# A nanobody against a fungal DUF427 protein

The target was a DUF427 domain-containing protein from Dikarya, possibly a single domain of it: MSCATAKIGKTVLAKTDQWECVEGNVYFPRSSLQDSTGAFSLVKCDASTHCPWKGKASYYDIVIAETETVISEAAWYYEEPYKAAQNIKDYIAFYKNKVDVVVVVE

The starting nanobody was: QVQLQESGGGLVQAGGSLRLSCAASGTSGIFIFMGWYRQAPGKEREFVATIESDGTIEYADSVKGRFTISRDNAKNTVYLQMNSLKPEDTAVYYCAVGLEDRGPEMYWGQGTQVTVSS

Predicted complex (target, then binder):
């Protein structure tokens, strides 16, 4: 059974058995986010980047409630991706040097 | 910073072959991801082939069976062998590389023109 998990310490941000892998990054569906638990929040920030085939990426800071730690510009997503990247529309990806992303494929 | 040098483009008759090369340098970071993309005039840039550091390879459906991607980790170089070329393969071909810690951004080459005449 395959599973993708994103976490910071013991705080689980997302967990799913359905994800997309694009260019070595794991894209989590929004429904997999554990943001309703109050353990963390995603705060949209002003950062953006552009990819010629995916489109414009928007960014979140991650705030860990227990420690009040802010991990700046730690996640990105595409609101209006170009045609070839529609499979990751609104999915969330995390920087692997800021968030522990683990994929188990069976 | 990361520098990419592409070579191997040119003019070729339909049914012919070309081999593209792209040498990457300029960082101590690990090149997790190397790939080829192409853009024809008036069209969006599109994925052609990618190869990850663990050897995972992916091809666009339009090039499967005709193109072969490979990499030489000692030279930080990625290659694209293009066989059975068709006029619809005409485009500027871009090398792109990604580092493990760079998120959605990739480093892009300047591009090399491939023109396939009928």
């Amino acid at each position: 059974m395959s599973c993708a998990t994103a976490k910071i310490g013991k705080t689980v941000l997302a967990k799913t058995d359905q994800w997309e892998c694009v260019e070595g990054n794991v894209y989590f569906p929004r429904s997999s986010l554990q943001d309703s638990t109050g353990a963390f929040s995603l705060v949209k920030c002003d950062a953006s980047t552009h990819c010629p085939w995916k489109g414009k990426a928007s960014y979140y800071d991650i705030v860990i409630a227990e420690t009040e730690t802010v991990i700046s510009e730690a996640a990105w997503y595409y609101e209006e991706p170009y045609k070839a990247a529609q499979n990751i529309k609104d999915y969330i990806a995390f920087y692997k040097n800021k968030v522990d992303v683990v994929v188990v494929v069976e | 910073q990361v520098q990419l040098q592409e070579s191997g483009g040119g003019l070729v008759q339909a049914g012919g072959s070309l081999r593209l090369s792209c040498a990457a340098s300029g960082t101590s970071g690990i090149f997790i991801f190397m790939g080829w993309y192409r853009q024809a005039p008036g069209k969006e840039r599109e994925f052609v082939a990618t190869i990850e550091s663990d050897g995972t390879i992916e091809y666009a459906d339009s090039v499967k069976g005709r193109f072969t991607i490979s990499r030489d980790n000692a030279k930080n170089t990625v290659y694209l062998q293009m066989n059975s070329l068709k006029p619809e393969d005409t485009a500027v071909y871009y090398c792109a590389v990604g580092l493990e810690d760079r998120g959605p951004e990739m480093y892009w080459g300047q591009g090399t023109q491939v023109t396939v005449s009928s």

The site combined target strand residues, including Asn25, Thr49 and Trp76, with loop residues such as Glu23, Gly24, Pro52, Trp53 and Tyr95 to Asn97. The nanobody met it with CDR1, CDR3 and part of its framework. Numbering is sequential along each chain and follows no antibody scheme. All structures and binding outcomes here came from computation, and none was measured.

## CDR3 and CDR1 beside target Tyr95 and Glu23

With the CDR3 mutation Arg102Lys, the predicted interaction was reinforced relative to the starting design. Both arginine and lysine only grazed target Tyr95, and both carry a positive charge, so the contacts did not explain the gain. This candidate became the best design so far.

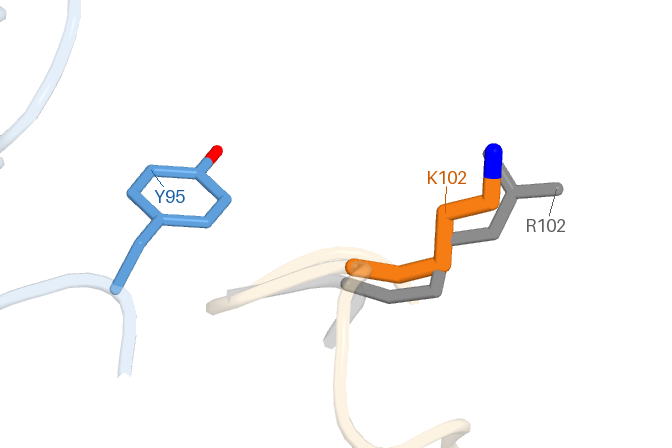
Arg102Lys beside target Tyr95, with the old side chain in gray, the new one in orange and target residues in blue. Throughout, dashed lines are the polar contacts of just the one model drawn; the description keeps to bonds found in a majority of the models.

The predicted outcome for Phe33Leu in CDR1, compared with the best design so far, was a wash. Leucine packed against target Glu23 as phenylalanine had, suggesting that this contact did not require a ring. Binder Ile32 lost its packing on target Gly24, and binder Glu52 its hydrogen bond to that glycine's backbone, at no evident net cost. Phe33 was retained.

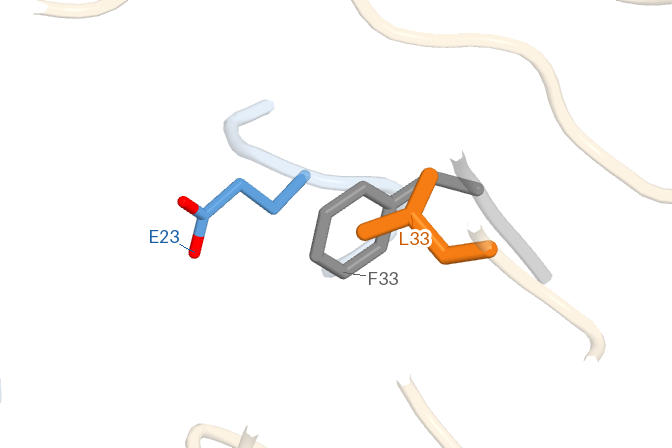
Phe33Leu with target Glu23.

Gly103Arg gave a far worse binder in the prediction. The backbone of binder Gly103 had formed a hydrogen bond with target Asn25, whereas the arginine candidate could not be placed on the target with confidence. Glycine can approach a surface closely and adopt backbone angles that strain other residues, and either property may have mattered here.

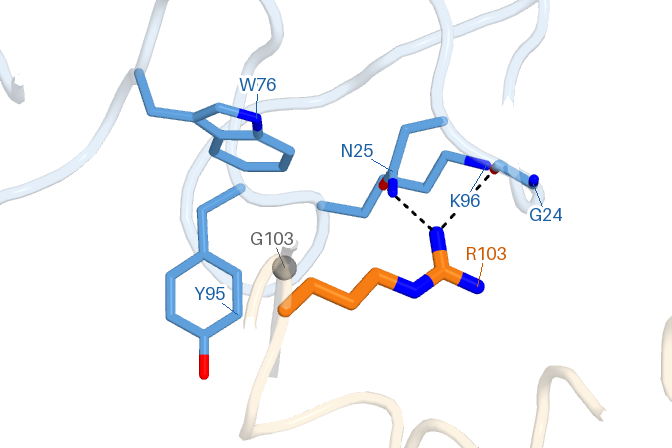
Gly103Arg among target Gly24, Asn25, Trp76, Tyr95 and Lys96.

Ile32Gln strengthened the modelled interaction. Isoleucine had simply rested against target Gly24. Glutamine kept that packing and added hydrogen bonds to the target's Glu23 backbone and to Asn25. An amide can both donate and accept hydrogen bonds, which probably suited this polar patch better than a hydrocarbon did. Gln32 was carried forward alongside Lys102.

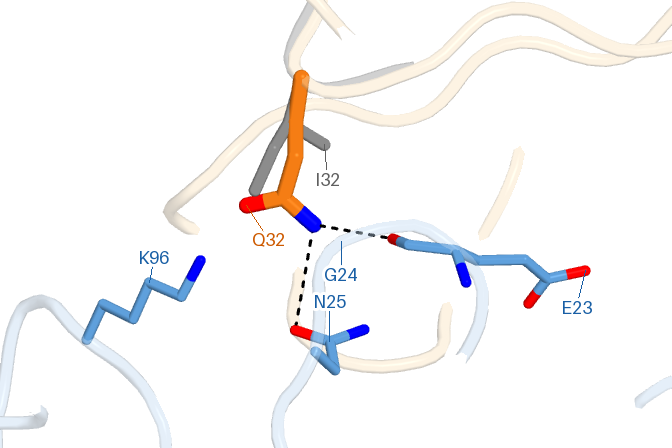
Ile32Gln with target Glu23, Gly24, Asn25 and Lys96.

Against this new best design, the computed result for Phe33Met was a loss. Methionine still packed on target Glu23, but neighboring binder Gln32 lost its hydrogen bonds to Glu23 and Asn25. Position 33 may therefore have helped to set the shape of CDR1, in addition to touching the target.

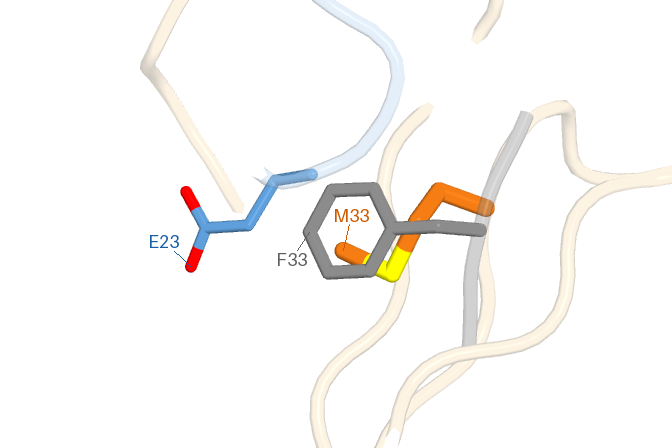
Phe33Met with target Glu23.

## The CDR3 loop near target Asn25 and Asn97

Gly103Asp produced a much poorer predicted binder. No reliable binding mode emerged to replace the one in which glycine bonded to target Asn25. Since a short acidic side chain fared as badly as a long basic one, the sign of the charge was unlikely to be the main problem.

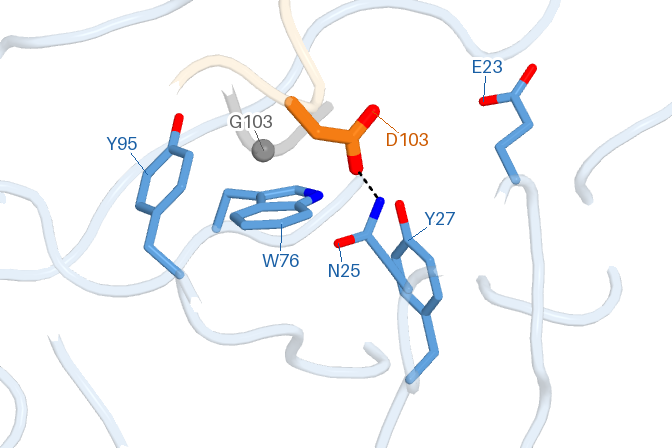
Gly103Asp among target Glu23, Asn25, Tyr27, Trp76 and Tyr95.

Asp101Val severely undermined the predicted interaction. Valine packed against target Asn97 just as aspartate had, yet binder Gln32 lost both its packing on Gly24 and its hydrogen bonds to Glu23 and Asn25. Replacing a carboxylate with a branched hydrophobic group may have altered CDR3 enough to shift how the nanobody sat.

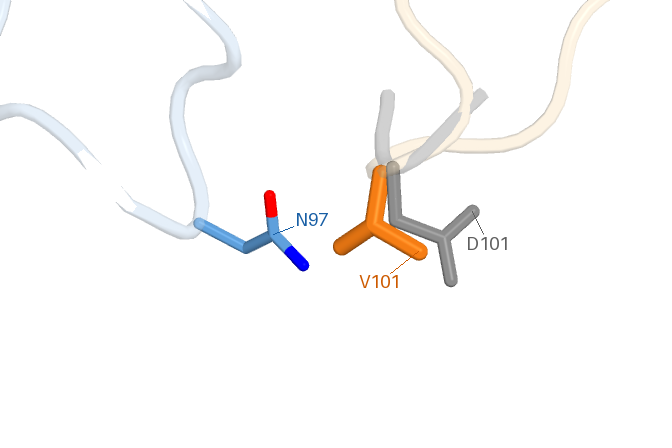
Asp101Val with target Asn97.

For Lys102Phe, the modelled outcome was a loss against the best design so far. The ring made only glancing contact with target Tyr95, as lysine had, and binder Gln32 again lost its hold on Glu23, Gly24 and Asn25. With lysine ahead of both arginine and phenylalanine, position 102 seemed to act indirectly, perhaps through the conformation of the loop.

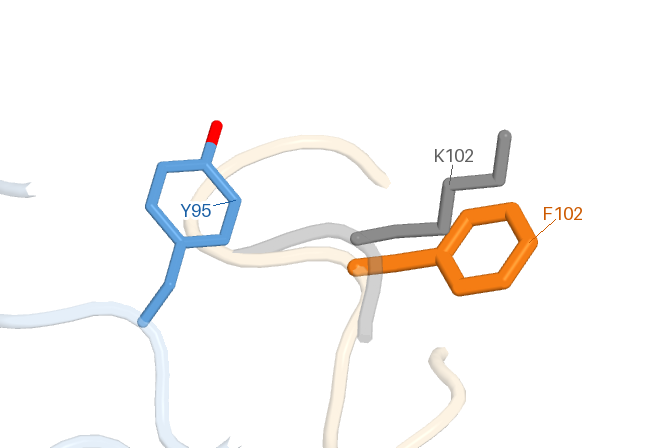
Lys102Phe beside target Tyr95.

## Around the target loop at Glu23 and Gly24

Gln32Trp was predicted to make a far worse binder. Tryptophan packed against target Gly24 and Lys96 and formed a hydrogen bond to the Gly24 backbone, but glutamine's bonds to Glu23 and Asn25 were gone. Binder Glu52 also stopped packing on Gly24. The rigid indole was probably too bulky to reproduce the fit of the slender amide.

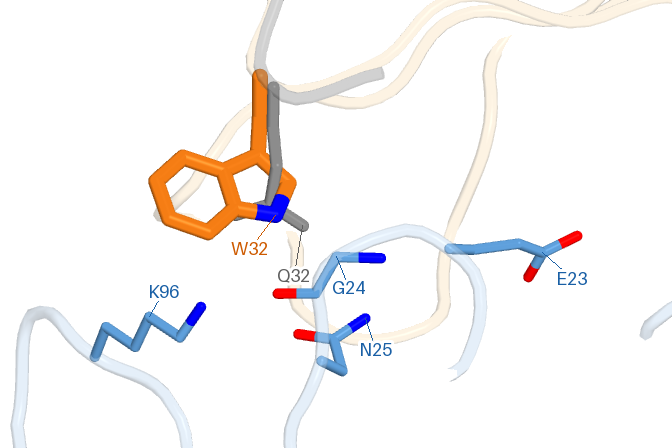
Gln32Trp with target Glu23, Gly24, Asn25 and Lys96.

With Gly103Tyr, the computed interaction was greatly weakened. Tyrosine formed hydrogen bonds with target Glu23 and Lys54 and packed on Glu23, Asn25 and Trp76, while its backbone bonded to Tyr95 in place of Asn25. Elsewhere, binder Arg45 gained packing on target Trp53, and binder Pro104 on target Tyr59. However, binder Gln32 no longer packed on Gly24, nor Asp101 on Asn97. The ring apparently fitted only by rearranging the interface, and its new contacts did not compensate.

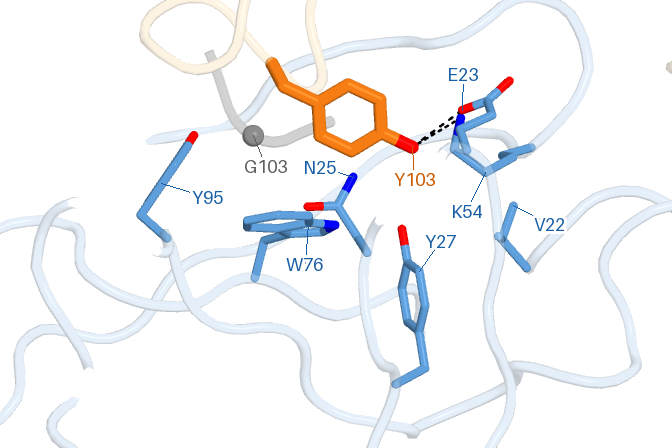
Gly103Tyr among target Glu23, Asn25, Lys54, Trp76 and Tyr95.

The predicted result for Gln32Ser was a loss relative to the best design so far. Serine made no lasting contact with the target, giving up glutamine's hydrogen bonds and packing, and binder Glu52 ceased to pack on target Gly24. Polarity alone was evidently insufficient, since the side chain also seemed to need glutamine's reach.

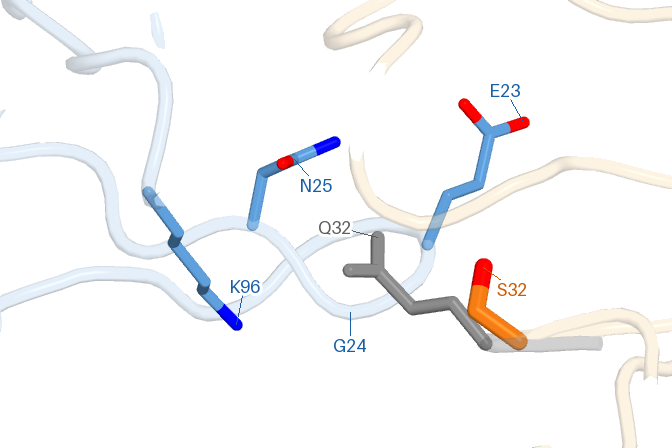
Gln32Ser with target Glu23, Gly24, Asn25 and Lys96.

## CDR3 along target Trp76 and Trp53

Pro104Ile yielded a much weaker binder in the model. Proline had lain against target Trp76 and Tyr95, but the isoleucine candidate had no dependable bound arrangement. Proline stacks well on aromatic rings and restrains the backbone, and isoleucine, although hydrophobic, probably could not substitute in those roles.

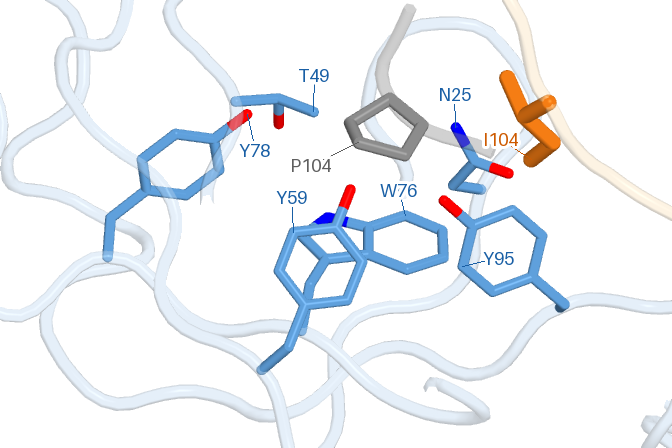
Pro104Ile laid onto the earlier design's pose, with target Asn25, Thr49, Tyr59, Trp76, Tyr78 and Tyr95.

Met106Ile reinforced the predicted interaction. Methionine had packed on target Glu23, whereas isoleucine only brushed Glu23, Cys51, Trp53 and Lys54. Binder Phe47 also lost its packing on target Trp53, and binder Glu105 its packing on target Thr49, so the contacts offered no clear reason for the gain. A compact, branched side chain may have steadied the base of CDR3. Ile106 joined Gln32 and Lys102 in the best design so far.

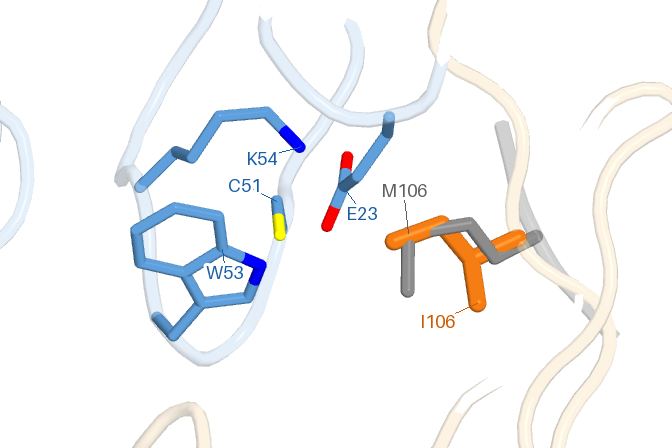
Met106Ile with target Glu23, Cys51, Trp53 and Lys54.

## The rim of the interface

Compared with that design, the computed outcome for Ile30Asp was a wash. Neither residue at this CDR1 position held a steady contact with the target, which probably explained why so large a chemical change mattered so little. Ile30 stayed.

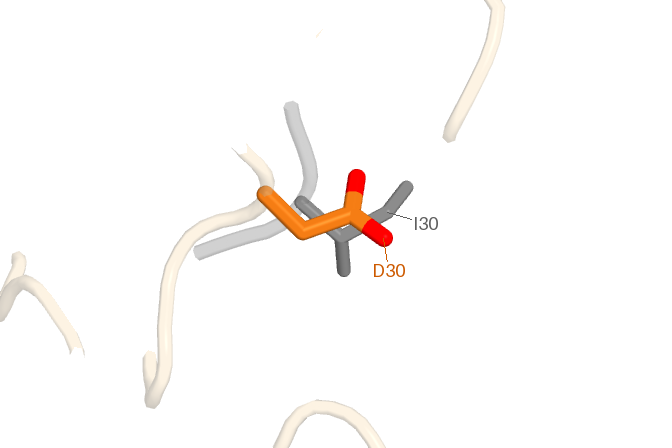
Ile30Asp, with no target residue close enough to be drawn.

Glu100Lys brought essentially no change in predicted binding. Glutamate had packed against target Lys96, while lysine scarcely reached it. Reversing the charge next to a target lysine might have been costly, so the result suggested that this pairing contributed little. Glu100 was kept.

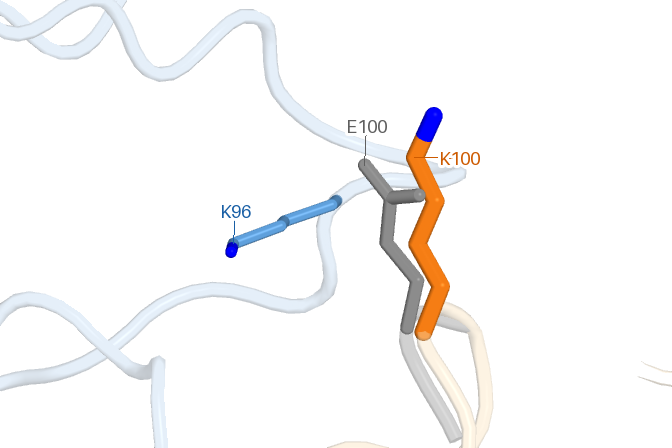
Glu100Lys with target Lys96.

## CDR3 facing target Trp53 and Asn25

With Ile106Tyr, the modelled interaction was badly undermined. Isoleucine had sat lightly against target Glu23, Cys51, Trp53 and Lys54, but the tyrosine candidate found no convincing placement. A space that accepted methionine and favored isoleucine was probably too confined for a large, rigid ring.

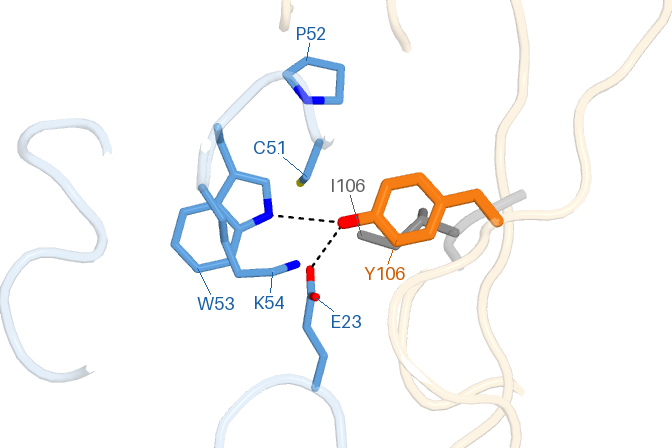
Ile106Tyr with target Glu23, Cys51, Pro52, Trp53 and Lys54.

The predicted outcome for Gly103Asn was a heavy loss against the best design so far. The complex that had included glycine's backbone bond to target Asn25 could no longer be modelled with confidence. Asparagine often tolerates glycine-like backbone angles, so its result, together with those for arginine, aspartate and tyrosine, suggested that there was little room for a side chain.

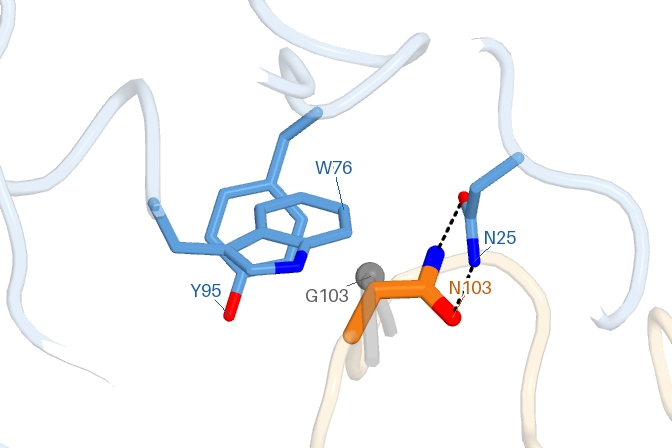
Gly103Asn with target Asn25, Trp76 and Tyr95.

## The complete interface

The best design overall carried Ile32Gln, Arg102Lys and Met106Ile: QVQLQESGGGLVQAGGSLRLSCAASGTSGIFQFMGWYRQAPGKEREFVATIESDGTIEYADSVKGRFTISRDNAKNTVYLQMNSLKPEDTAVYYCAVGLEDKGPEIYWGQGTQVTVSS

It was predicted to bind far better than the starting nanobody, and its interface was modelled with confidence. In this complex, binder Gln32 also formed a hydrogen bond with target Lys96.

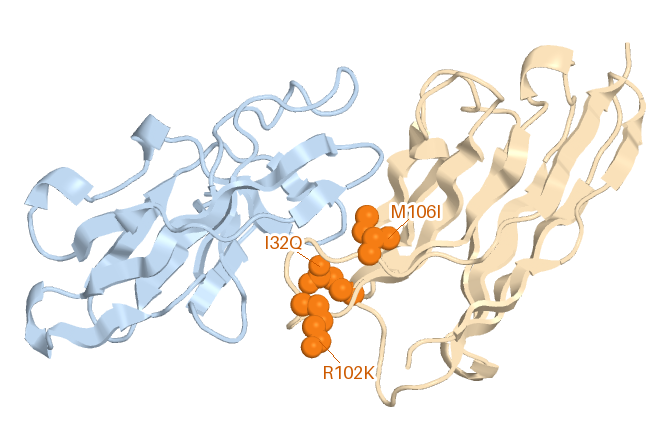
The whole final complex, with the target in pale blue, the binder in pale orange and the side chains that differ from the start as orange spheres.

## What the target asked of a binder

The predictions favored close complementarity to target Glu23, Gly24 and Asn25. At binder position 32 they preferred glutamine, long and polar enough to hydrogen bond there, over isoleucine, serine or tryptophan. In CDR3 they favored Gly103, with its backbone bonded to Asn25, followed by Pro104 against target Trp76 and Tyr95.

Around this core, they preferred aspartate to valine at 101, lysine to arginine or phenylalanine at 102, and compact, hydrophobic isoleucine at 106. At 33, phenylalanine fared better than methionine and was matched by leucine in an earlier background. Positions 30 and 100 tolerated the charge changes tried.

Other binder contacts were present but never tested by mutation. Tyr37 bonded to target Glu23 and packed on Trp53, Arg45 and Trp108 lay against target Pro52, Glu44 met Tyr82, and Glu52 bonded to the Gly24 backbone.

Above all, the predictions argued against adding a side chain at 103, replacing Pro104, placing a bulky aromatic at 32 or 106, and making nearby changes that pulled Gln32 away from its partners.